# A nanobody against segregation and condensation protein B

The starting design is a 126-residue nanobody that sits across helices and loops of segregation and condensation protein B from Oscillospiraceae, touching it with all three CDRs and some framework.

Target sequence: MEKHEIEAMLEAVLFAHGDPVGADRLAAALELPESLVADALAALQKKYAAPGSGLTLLQLGGHWQLATKNEYGPWVRRALETRRAAPLSNAALETLTVIAYNQPVSRAFIEQVRGVDSSSSVSGLLEKGLIEEAGRLDLPGRPVSFRTTDHFLRVFGLSSLDDLPPIHGPIHGEEEAGKEGEP

Starting nanobody: QVQLVESGGGLVQAGGSLRLSCAASGRYFVLLTMGWFRQAPGKEREIVGAIRVSKDDTYYADSVRGRVTISRDYAQNTVYLQMNSLKPEDTAVYYCAAAVGFNGDWDDLEDEIDYWGQGTQVTVSS

Co-folded model of the target and the binder:
Amino acid sequence: MEKHEIEAMLEAVLFAHGDPVGADRLAAALELPESLVADALAALQKKYAAPGSGLTLLQLGGHWQLATKNEYGPWVRRALETRRAAPLSNAALETLTVIAYNQPVSRAFIEQVRGVDSSSSVSGLLEKGLIEEAGRLDLPGRPVSFRTTDHFLRVFGLSSLDDLPPIHGPIHGEEEAGKEGEP
Amino acid sequence: QVQLVESGGGLVQAGGSLRLSCAASGRYFVLLTMGWFRQAPGKEREIVGAIRVSKDDTYYADSVRGRVTISRDYAQNTVYLQMNSLKPEDTAVYYCAAAVGFNGDWDDLEDEIDYWGQGTQVTVSS
């Protein structure tokens, strides 16, 4: 199978899927080795980065998503008659940062770190799709945990969580602060 | 609400240097894109430069490229604008600004700013 045929199949699947999709699922769908699909995704991404395309191929951790280039956002919003969303509140931003650095974490953990009730900010972040439930922790009561999503990576211009710089201090729980703050 | 506190403005002779500082409140500094804008009397506000705080991704306007450097200090939640080889045309009110999660084209940053500082005057004498 020729390289440009693999790229065309990936483009079609990515376009039809619309949401971020794992490279493993793409490889399974095409019945190709993951290494070959990874090379083709990188090549397709470079192709879209060139001038003359309104699209870009985003890498969001192990997932990939076809999207419009951000530079064309004003025209896209006008054509779709959409409005820019309201900015996040300080509480939501702080909650999001705590989750991003400590995930997976329970609401109780978030509230411990922040020192205030965080139920409303957690709910708001869930509604905006910036965080998601990440199963239950192996702790008494088996509390629900939260993690950041692929949408979080896209909104904040990150390719993976590893792009976040190491930060020490009050955004960590005492256990995580010990690990993070002891080099 | 994010509060941005600028400092470091003042009077300087042409050819001199000045360092502006902008401290951001709150435990979310890493999620910000922060930048500096300036407005000279009778002119439109223009971007000077910007940084995505979580990475080494910086932008500088052509009018200042090579003369300014933006840096950040995670411990102080502060972004700095180091300006060198200052010219009289650099005289303006300089505004610190922040956007939450901006990942677009730098030319669009001003339209995406969520928070503005009060501004600090920089005056470059002949």

All structures and changes in binding described here are computed, and only experiments could confirm them. Numbering runs sequentially along each chain, without an antibody scheme, and mutations are always in the nanobody.

In CDR1, Arg27 forms a salt bridge with target Glu94, while Leu31 rests against target Leu96, Thr97, Phe152 and Phe156. In CDR3, Asn103 hydrogen-bonds to target Asn70 and the Arg154 backbone, and Glu112 pairs with target Arg77 and Arg84. Each variant is made from, and compared with, the best design so far, called the parent.

1. Ser54→Thr, Gly101→Leu and Asp105→Gln come first. Ser54 touches target Pro165, Gly101 grazes target Val155 and Phe156, and Asp105 lies against the like-charged target Glu71. The result is a large predicted loss. The variant cannot be placed reliably on the target, so no contacts explain it.

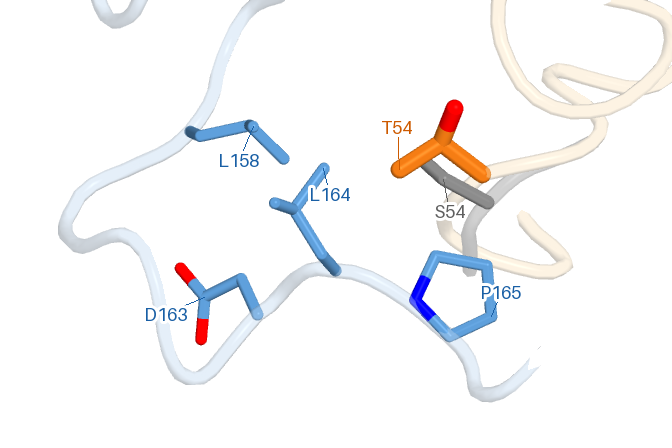
Ser54→Thr, with the old side chain gray, the new one orange, and target Leu158, Asp163, Leu164 and Pro165 blue. Throughout, dashed lines are the polar contacts of just the one model drawn; some don't hold up in repeat predictions, and the text doesn't count them.

2. Tyr28→Phe, Lys55→Arg and Val100→His change each CDR once. Tyr28 hydrogen-bonds to target Asn90, Lys55 bonds to the target Gly157 backbone, and Val100 touches target Leu93 and Phe156. This variant is expected to be a stronger binder and becomes the parent. Phe28 keeps the ring's packing without the hydrogen bond, and Arg55 retains the bond to Gly157. His100 meets target Pro87, Leu88 and Leu93 and bonds to the Leu88 backbone, a plausible source of the gain, though not isolated.

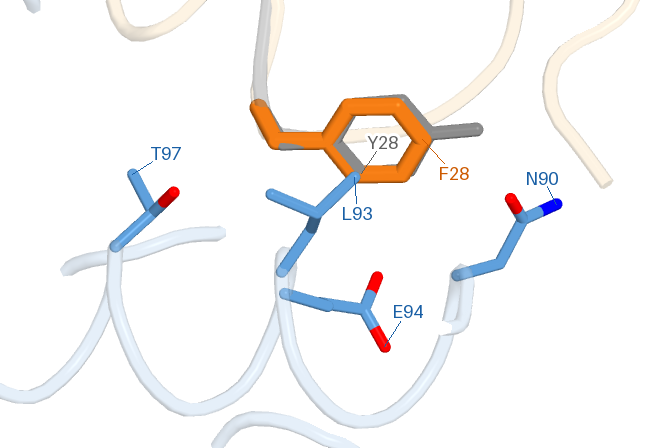
Tyr28→Phe beside target Asn90, Leu93, Glu94 and Thr97.

3. Val53→Pro, Asp105→Ser and Asp114→Tyr follow. Val53 has no steady partner, while the aspartates touch target Glu71 and Pro87, respectively. A predicted gain makes this the new parent. Pro53 reaches target Pro165, Tyr114 stays on Pro87, and Ser105 touches target Glu71 and Pro74 while forming a main-chain hydrogen bond with target Asn70. Removing a negative charge beside Glu71 may help, although binder Arg27 loses its salt bridge.

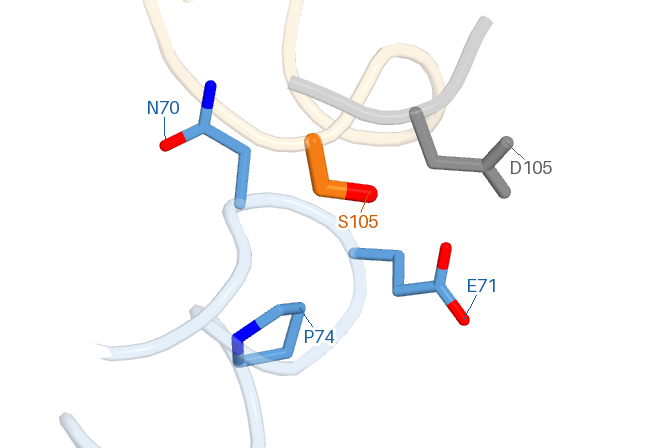
Asp105→Ser beside target Asn70, Glu71 and Pro74.

4. Phe28→Gln, Pro53→Tyr and Phe102→Asn are combined. Phe28 now lies on target Glu94, Thr97 and Val98, Pro53 touches target Pro165, and Phe102 shares a main-chain hydrogen bond with target Val155. The outcome is a predicted loss. Tyr53 adds target Phe156, but Gln28 shifts to target Leu93 and Glu94, and Asn102 only brushes Val155. Losing either phenylalanine ring, or the main-chain bond, could be responsible.

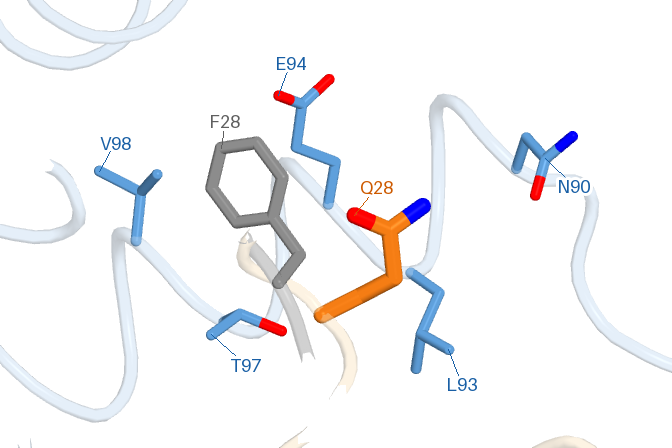
Phe28→Gln with target Leu93, Glu94, Thr97 and Val98.

5. Gly101→Asp and Asn103→Asp add two acids to CDR3. Gly101 skims target Val155 and Phe156, and Asn103 bridges target Asn70 and the Arg154 backbone. A weaker binder is expected. Asp101 gains a bond to the target Leu88 backbone, but Asp103 loses both side-chain hydrogen bonds, probably because a carboxylate cannot donate them as an amide can.

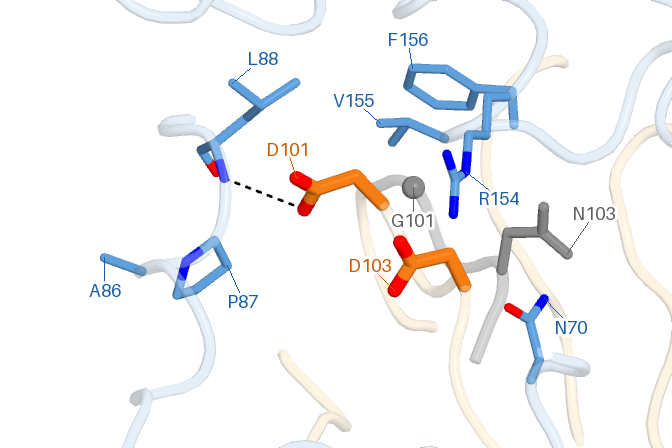
Asn103→Asp and Gly101→Asp with target Asn70, Leu88, Arg154, Val155 and Phe156.

6. Asn103→Ser shortens the same bridging residue, and Tyr115→Phe removes a hydroxyl bonded to target Asn90. Together they give a predicted loss. Ser103 keeps only its backbone bond to target Asn70, and Phe115 merely rests against Asn90. The missing hydrogen bonds are the likely cost.

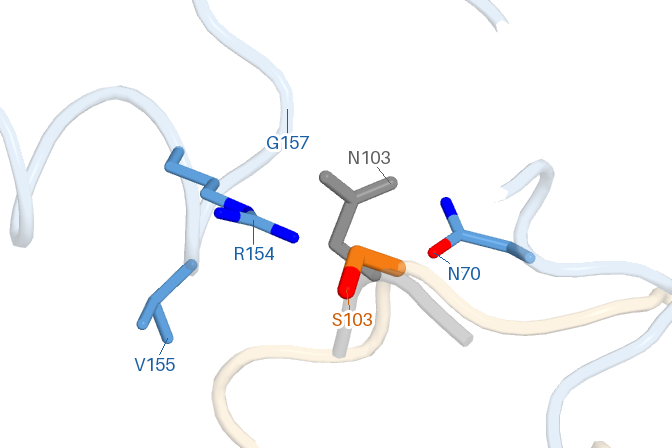
Asn103→Ser beside target Asn70, Arg154, Val155 and Gly157.

7. Arg27→Lys, Arg52→Gly and Gly101→Leu come next. Arg27 bonds to the target Val113 backbone, while the other two make glancing contacts around target Phe156. The predicted loss is large. Lys27 gives up that bond and lies on target Pro170 and Ile171, and Gly52 has no steady partner. Leu101 contacts target Leu88, Val155 and Phe156, but binder Asn103 releases target Arg154, suggesting that the added side chain disturbs the loop.

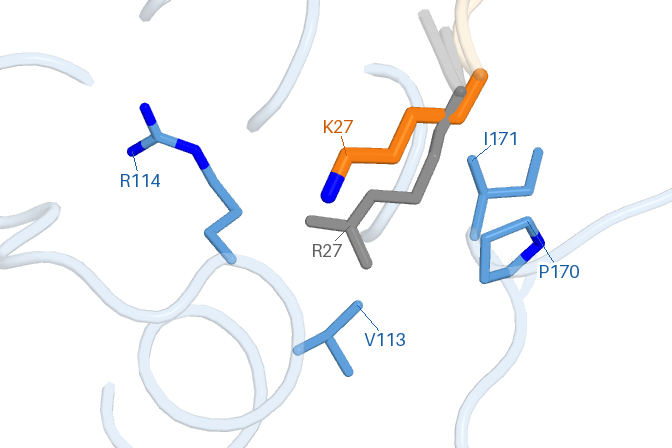
Arg27→Lys with target Val113, Arg114, Pro170 and Ile171.

8. Gly101→Val and Asp108→Gly alter the glycine near target Val155 and Phe156 and an acid paired with target Arg77 and Arg84. This variant is expected to be a much weaker binder. Val101 packs against Val155 and Phe156, but both salt bridges disappear and binder Ser105 lets go of target Asn70 and Glu71. Lost charge pairing and a changed loop shape may both contribute.

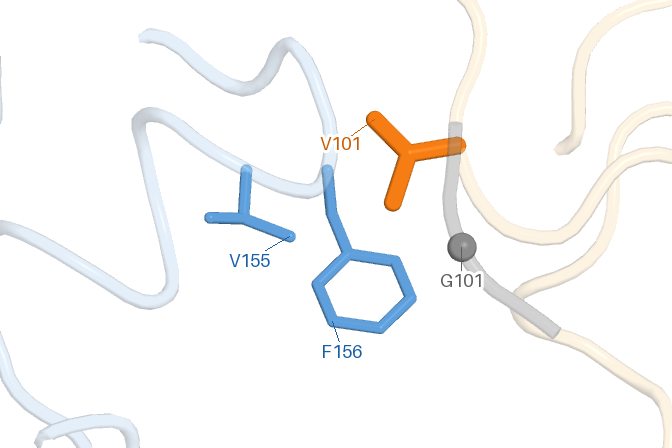
Gly101→Val beside target Val155 and Phe156.

9. Phe28→Ser, Leu31→Ile and Tyr114→Arg change three packing residues. Phe28 covers target Glu94, Thr97 and Val98, Leu31 meets target Thr97, Phe152 and Phe156, and Tyr114 lies on target Pro87. A large predicted loss follows. Ser28 hydrogen-bonds to Thr97, but Ile31 no longer reaches Phe152 and the new arginine scarcely meets Pro87. Reduced nonpolar packing is a reasonable explanation.

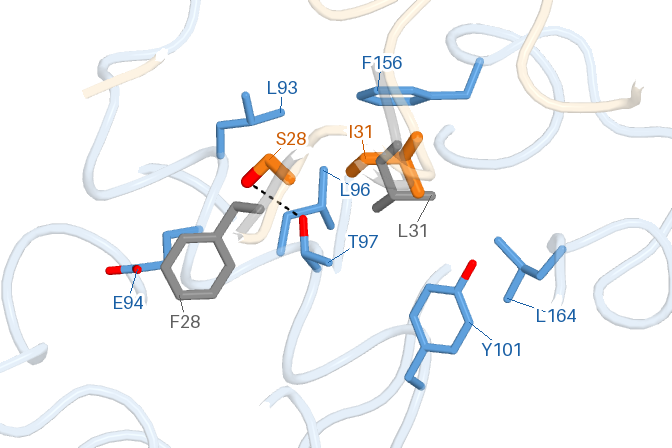
Leu31→Ile and Phe28→Ser with target Leu93, Glu94, Thr97 and Phe156.

10. Val30→Pro and Asp108→Glu replace a valine touching target Tyr101 and Ile167 and the acid paired with target Arg77 and Arg84. The pair brings a predicted gain and is carried forward. Pro30 sits on target Pro165 and Ile167, while Glu108 keeps both salt bridges and adds target Pro74. Binder Arg27 also regains its bridge to target Glu94. Proline may steady CDR1, and the longer acid may reach its partners more comfortably.

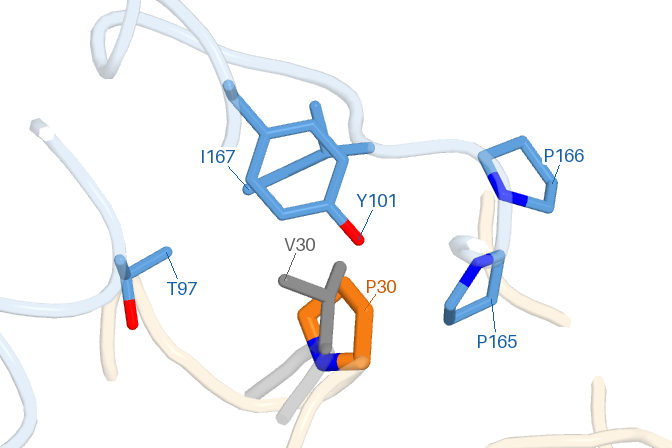
Val30→Pro with target Tyr101, Pro165, Pro166 and Ile167.

11. Leu32→Phe, Ser54→Asn and Asp107→Ser are tried together. Leu32 grazes target Leu93, and the others have no steady contact. Predicted binding is essentially unchanged, so the parent stays. Phe32 packs against Leu93, Asn54 brushes the target around Gly157, and Ser107 remains free. The extra packing may be offset by binder Arg27 losing contacts, including its salt bridge.

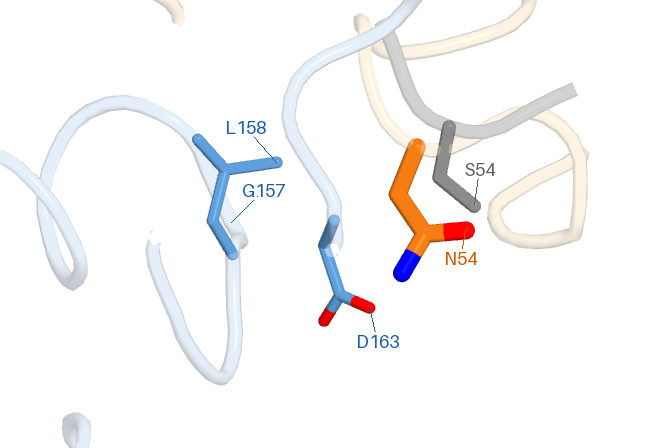
Ser54→Asn beside target Gly157, Leu158 and Asp163.

12. Glu112→Phe and Tyr115→His replace a salt-bridge partner of target Arg84 and a hydrogen-bond partner of target Asn90. The variant is expected to be a weaker binder. Phe112 still lies against Arg84 but cannot balance its charge, and His115 makes no steady contact. Either lost polar interaction could account for this.

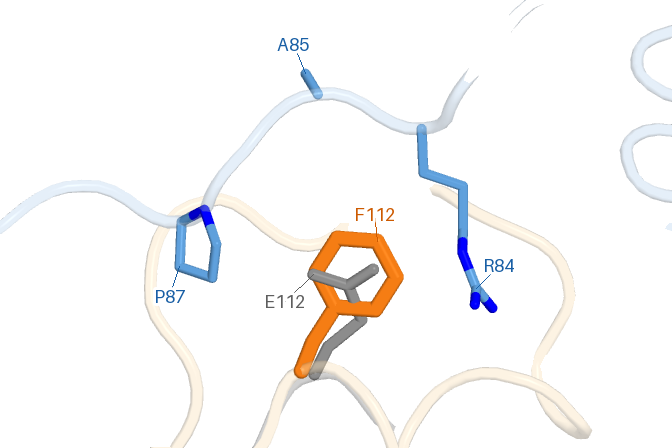
Glu112→Phe with target Arg84, Ala85 and Pro87.

13. Ser105→Asn, Asp111→Leu and Tyr115→Arg all fall in CDR3. Ser105 shares a main-chain bond with target Asn70, Asp111 lightly touches target Arg84, and Tyr115 bonds to target Asn90. The combination gives a predicted loss. Leu111 packs against Arg84, but apparently does not make up for the hydrogen bonds lost at the other two positions.

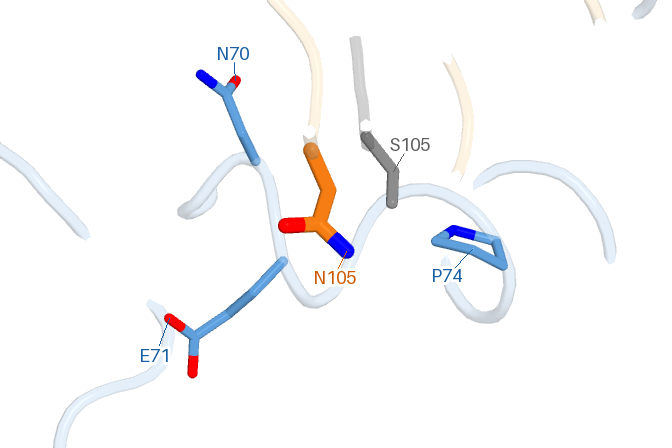
Ser105→Asn beside target Asn70, Glu71 and Pro74.

14. Pro30→Phe, Leu31→Ser and Gly101→Ala follow. Pro30 touches target Pro165 and Ile167, Leu31 nestles among target Leu93, Thr97, Tyr101, Phe152 and Phe156, and Gly101 skims Phe156. A much weaker binder is expected. Phe30 spreads over more of the target, while Ser31 and Ala101 contact only Phe156. A neighboring ring probably cannot substitute for the enclosed leucine, although replacing the glycine may also hurt.

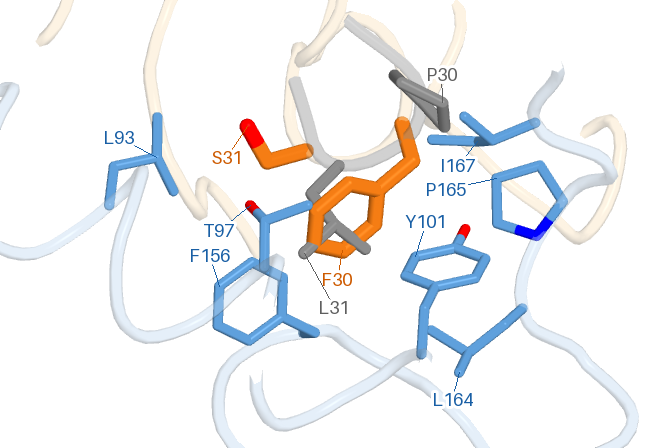
Pro30→Phe and Leu31→Ser with target Leu93, Thr97, Tyr101, Phe156, Pro165 and Ile167.

15. Pro53→Ala, Asn103→Gly and Tyr114→Glu change the residue on target Pro165, the bridge between target Asn70 and Arg154, and the ring on target Pro87. The result is a predicted loss. Ala53 keeps its contact, but Gly103 retains just a backbone bond to Asn70 and Glu114 hardly reaches Pro87, making these two the likelier causes.

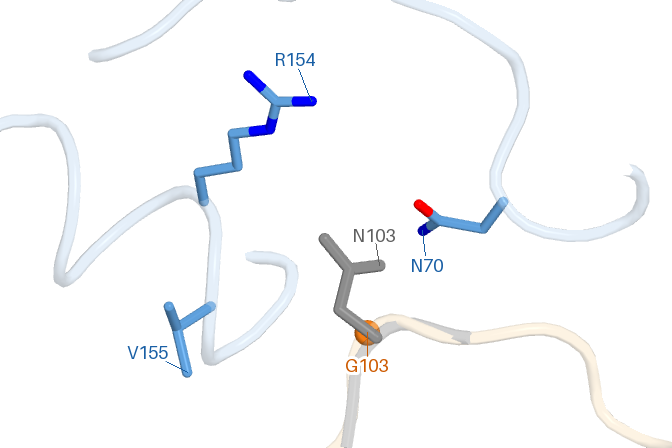
Asn103→Gly beside target Asn70, Arg154 and Val155.

16. Pro53→Glu, Gly104→Leu and Glu112→His come together. Pro53 rests on target Pro165, Gly104 grazes target Asn70, and Glu112 pairs with target Arg84. They produce a large predicted loss. Glu53 moves onto target Phe156, Leu104 finds no steady partner, and His112 touches target Arg84 and Pro87 without a salt bridge. The lost bridge, a charge against nonpolar surface and loop strain could each contribute.

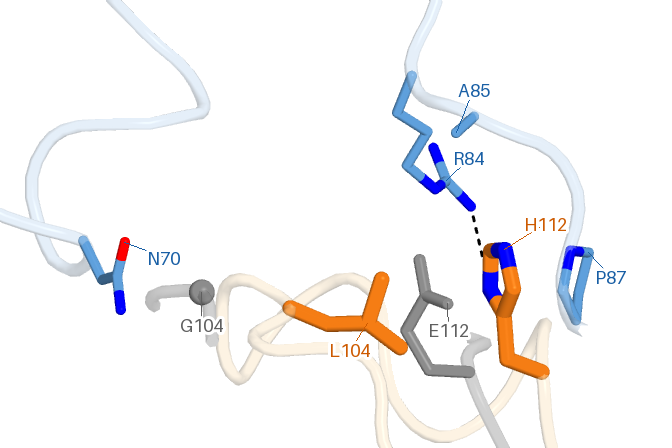
Glu112→His and Gly104→Leu with target Asn70, Arg84, Ala85 and Pro87.

17. Gly101→Phe and Asn103→Tyr put rings in place of the glycine near target Val155 and Phe156 and the amide bonded to target Asn70 and Arg154. This variant is expected to be a weaker binder. Both rings pack against the target and Tyr103 still bonds to Asn70, but the Arg154 bond goes, as do binder Arg27's bonds to target Arg114 and Pro170. The added packing seems not to repay those losses.

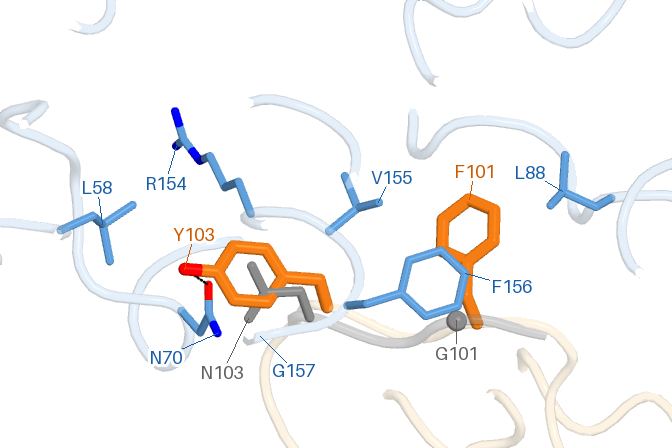
Asn103→Tyr and Gly101→Phe with target Asn70, Leu88, Arg154, Val155 and Phe156.

The best design overall is variant 10, which has a confidently modelled interface and is expected to be a much stronger binder than the start. It carries Tyr28→Phe, Val30→Pro, Val53→Pro, Lys55→Arg, Val100→His, Asp105→Ser, Asp108→Glu and Asp114→Tyr.

Final nanobody: QVQLVESGGGLVQAGGSLRLSCAASGRFFPLLTMGWFRQAPGKEREIVGAIRPSRDDTYYADSVRGRVTISRDYAQNTVYLQMNSLKPEDTAVYYCAAAHGFNGSWDELEDEIYYWGQGTQVTVSS

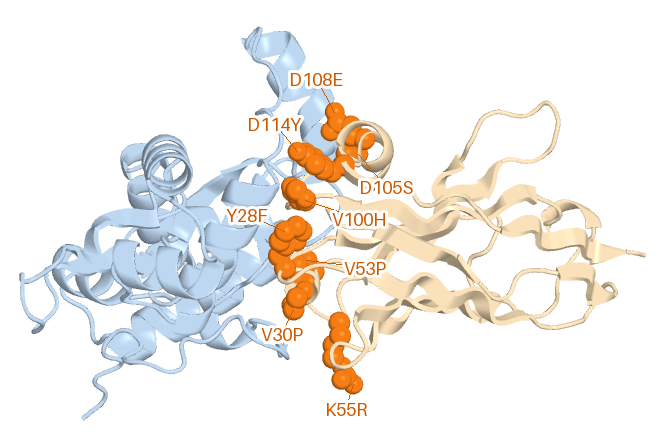
The final complex, with the target pale blue, the nanobody pale orange and side chains that differ from the start as orange spheres.

No mutation is tested alone, so the preferences at individual positions are inferences. For nonpolar packing, the predictions favor binder Phe28 along the target helix bearing Leu93 and Thr97, binder Leu31 reaching target Phe152 and Phe156, prolines at binder positions 30 and 53 against target Pro165, and binder Tyr114 on target Pro87.

For polar contacts, they favor acids at binder positions 108 and 112 facing the target's Arg77 and Arg84 patch, and a small neutral residue at binder position 105 beside target Glu71. Binder Arg27, His100 and Asn103 supply hydrogen bonds to the target backbone, and binder Tyr115 supplies one to target Asn90.

The predictions disfavor making binder positions 28 or 31 polar, trading those hydrogen bonds and salt bridges for bulk, and replacing binder Gly101. Every variant with a side chain there is a predicted loss, even when it adds contacts.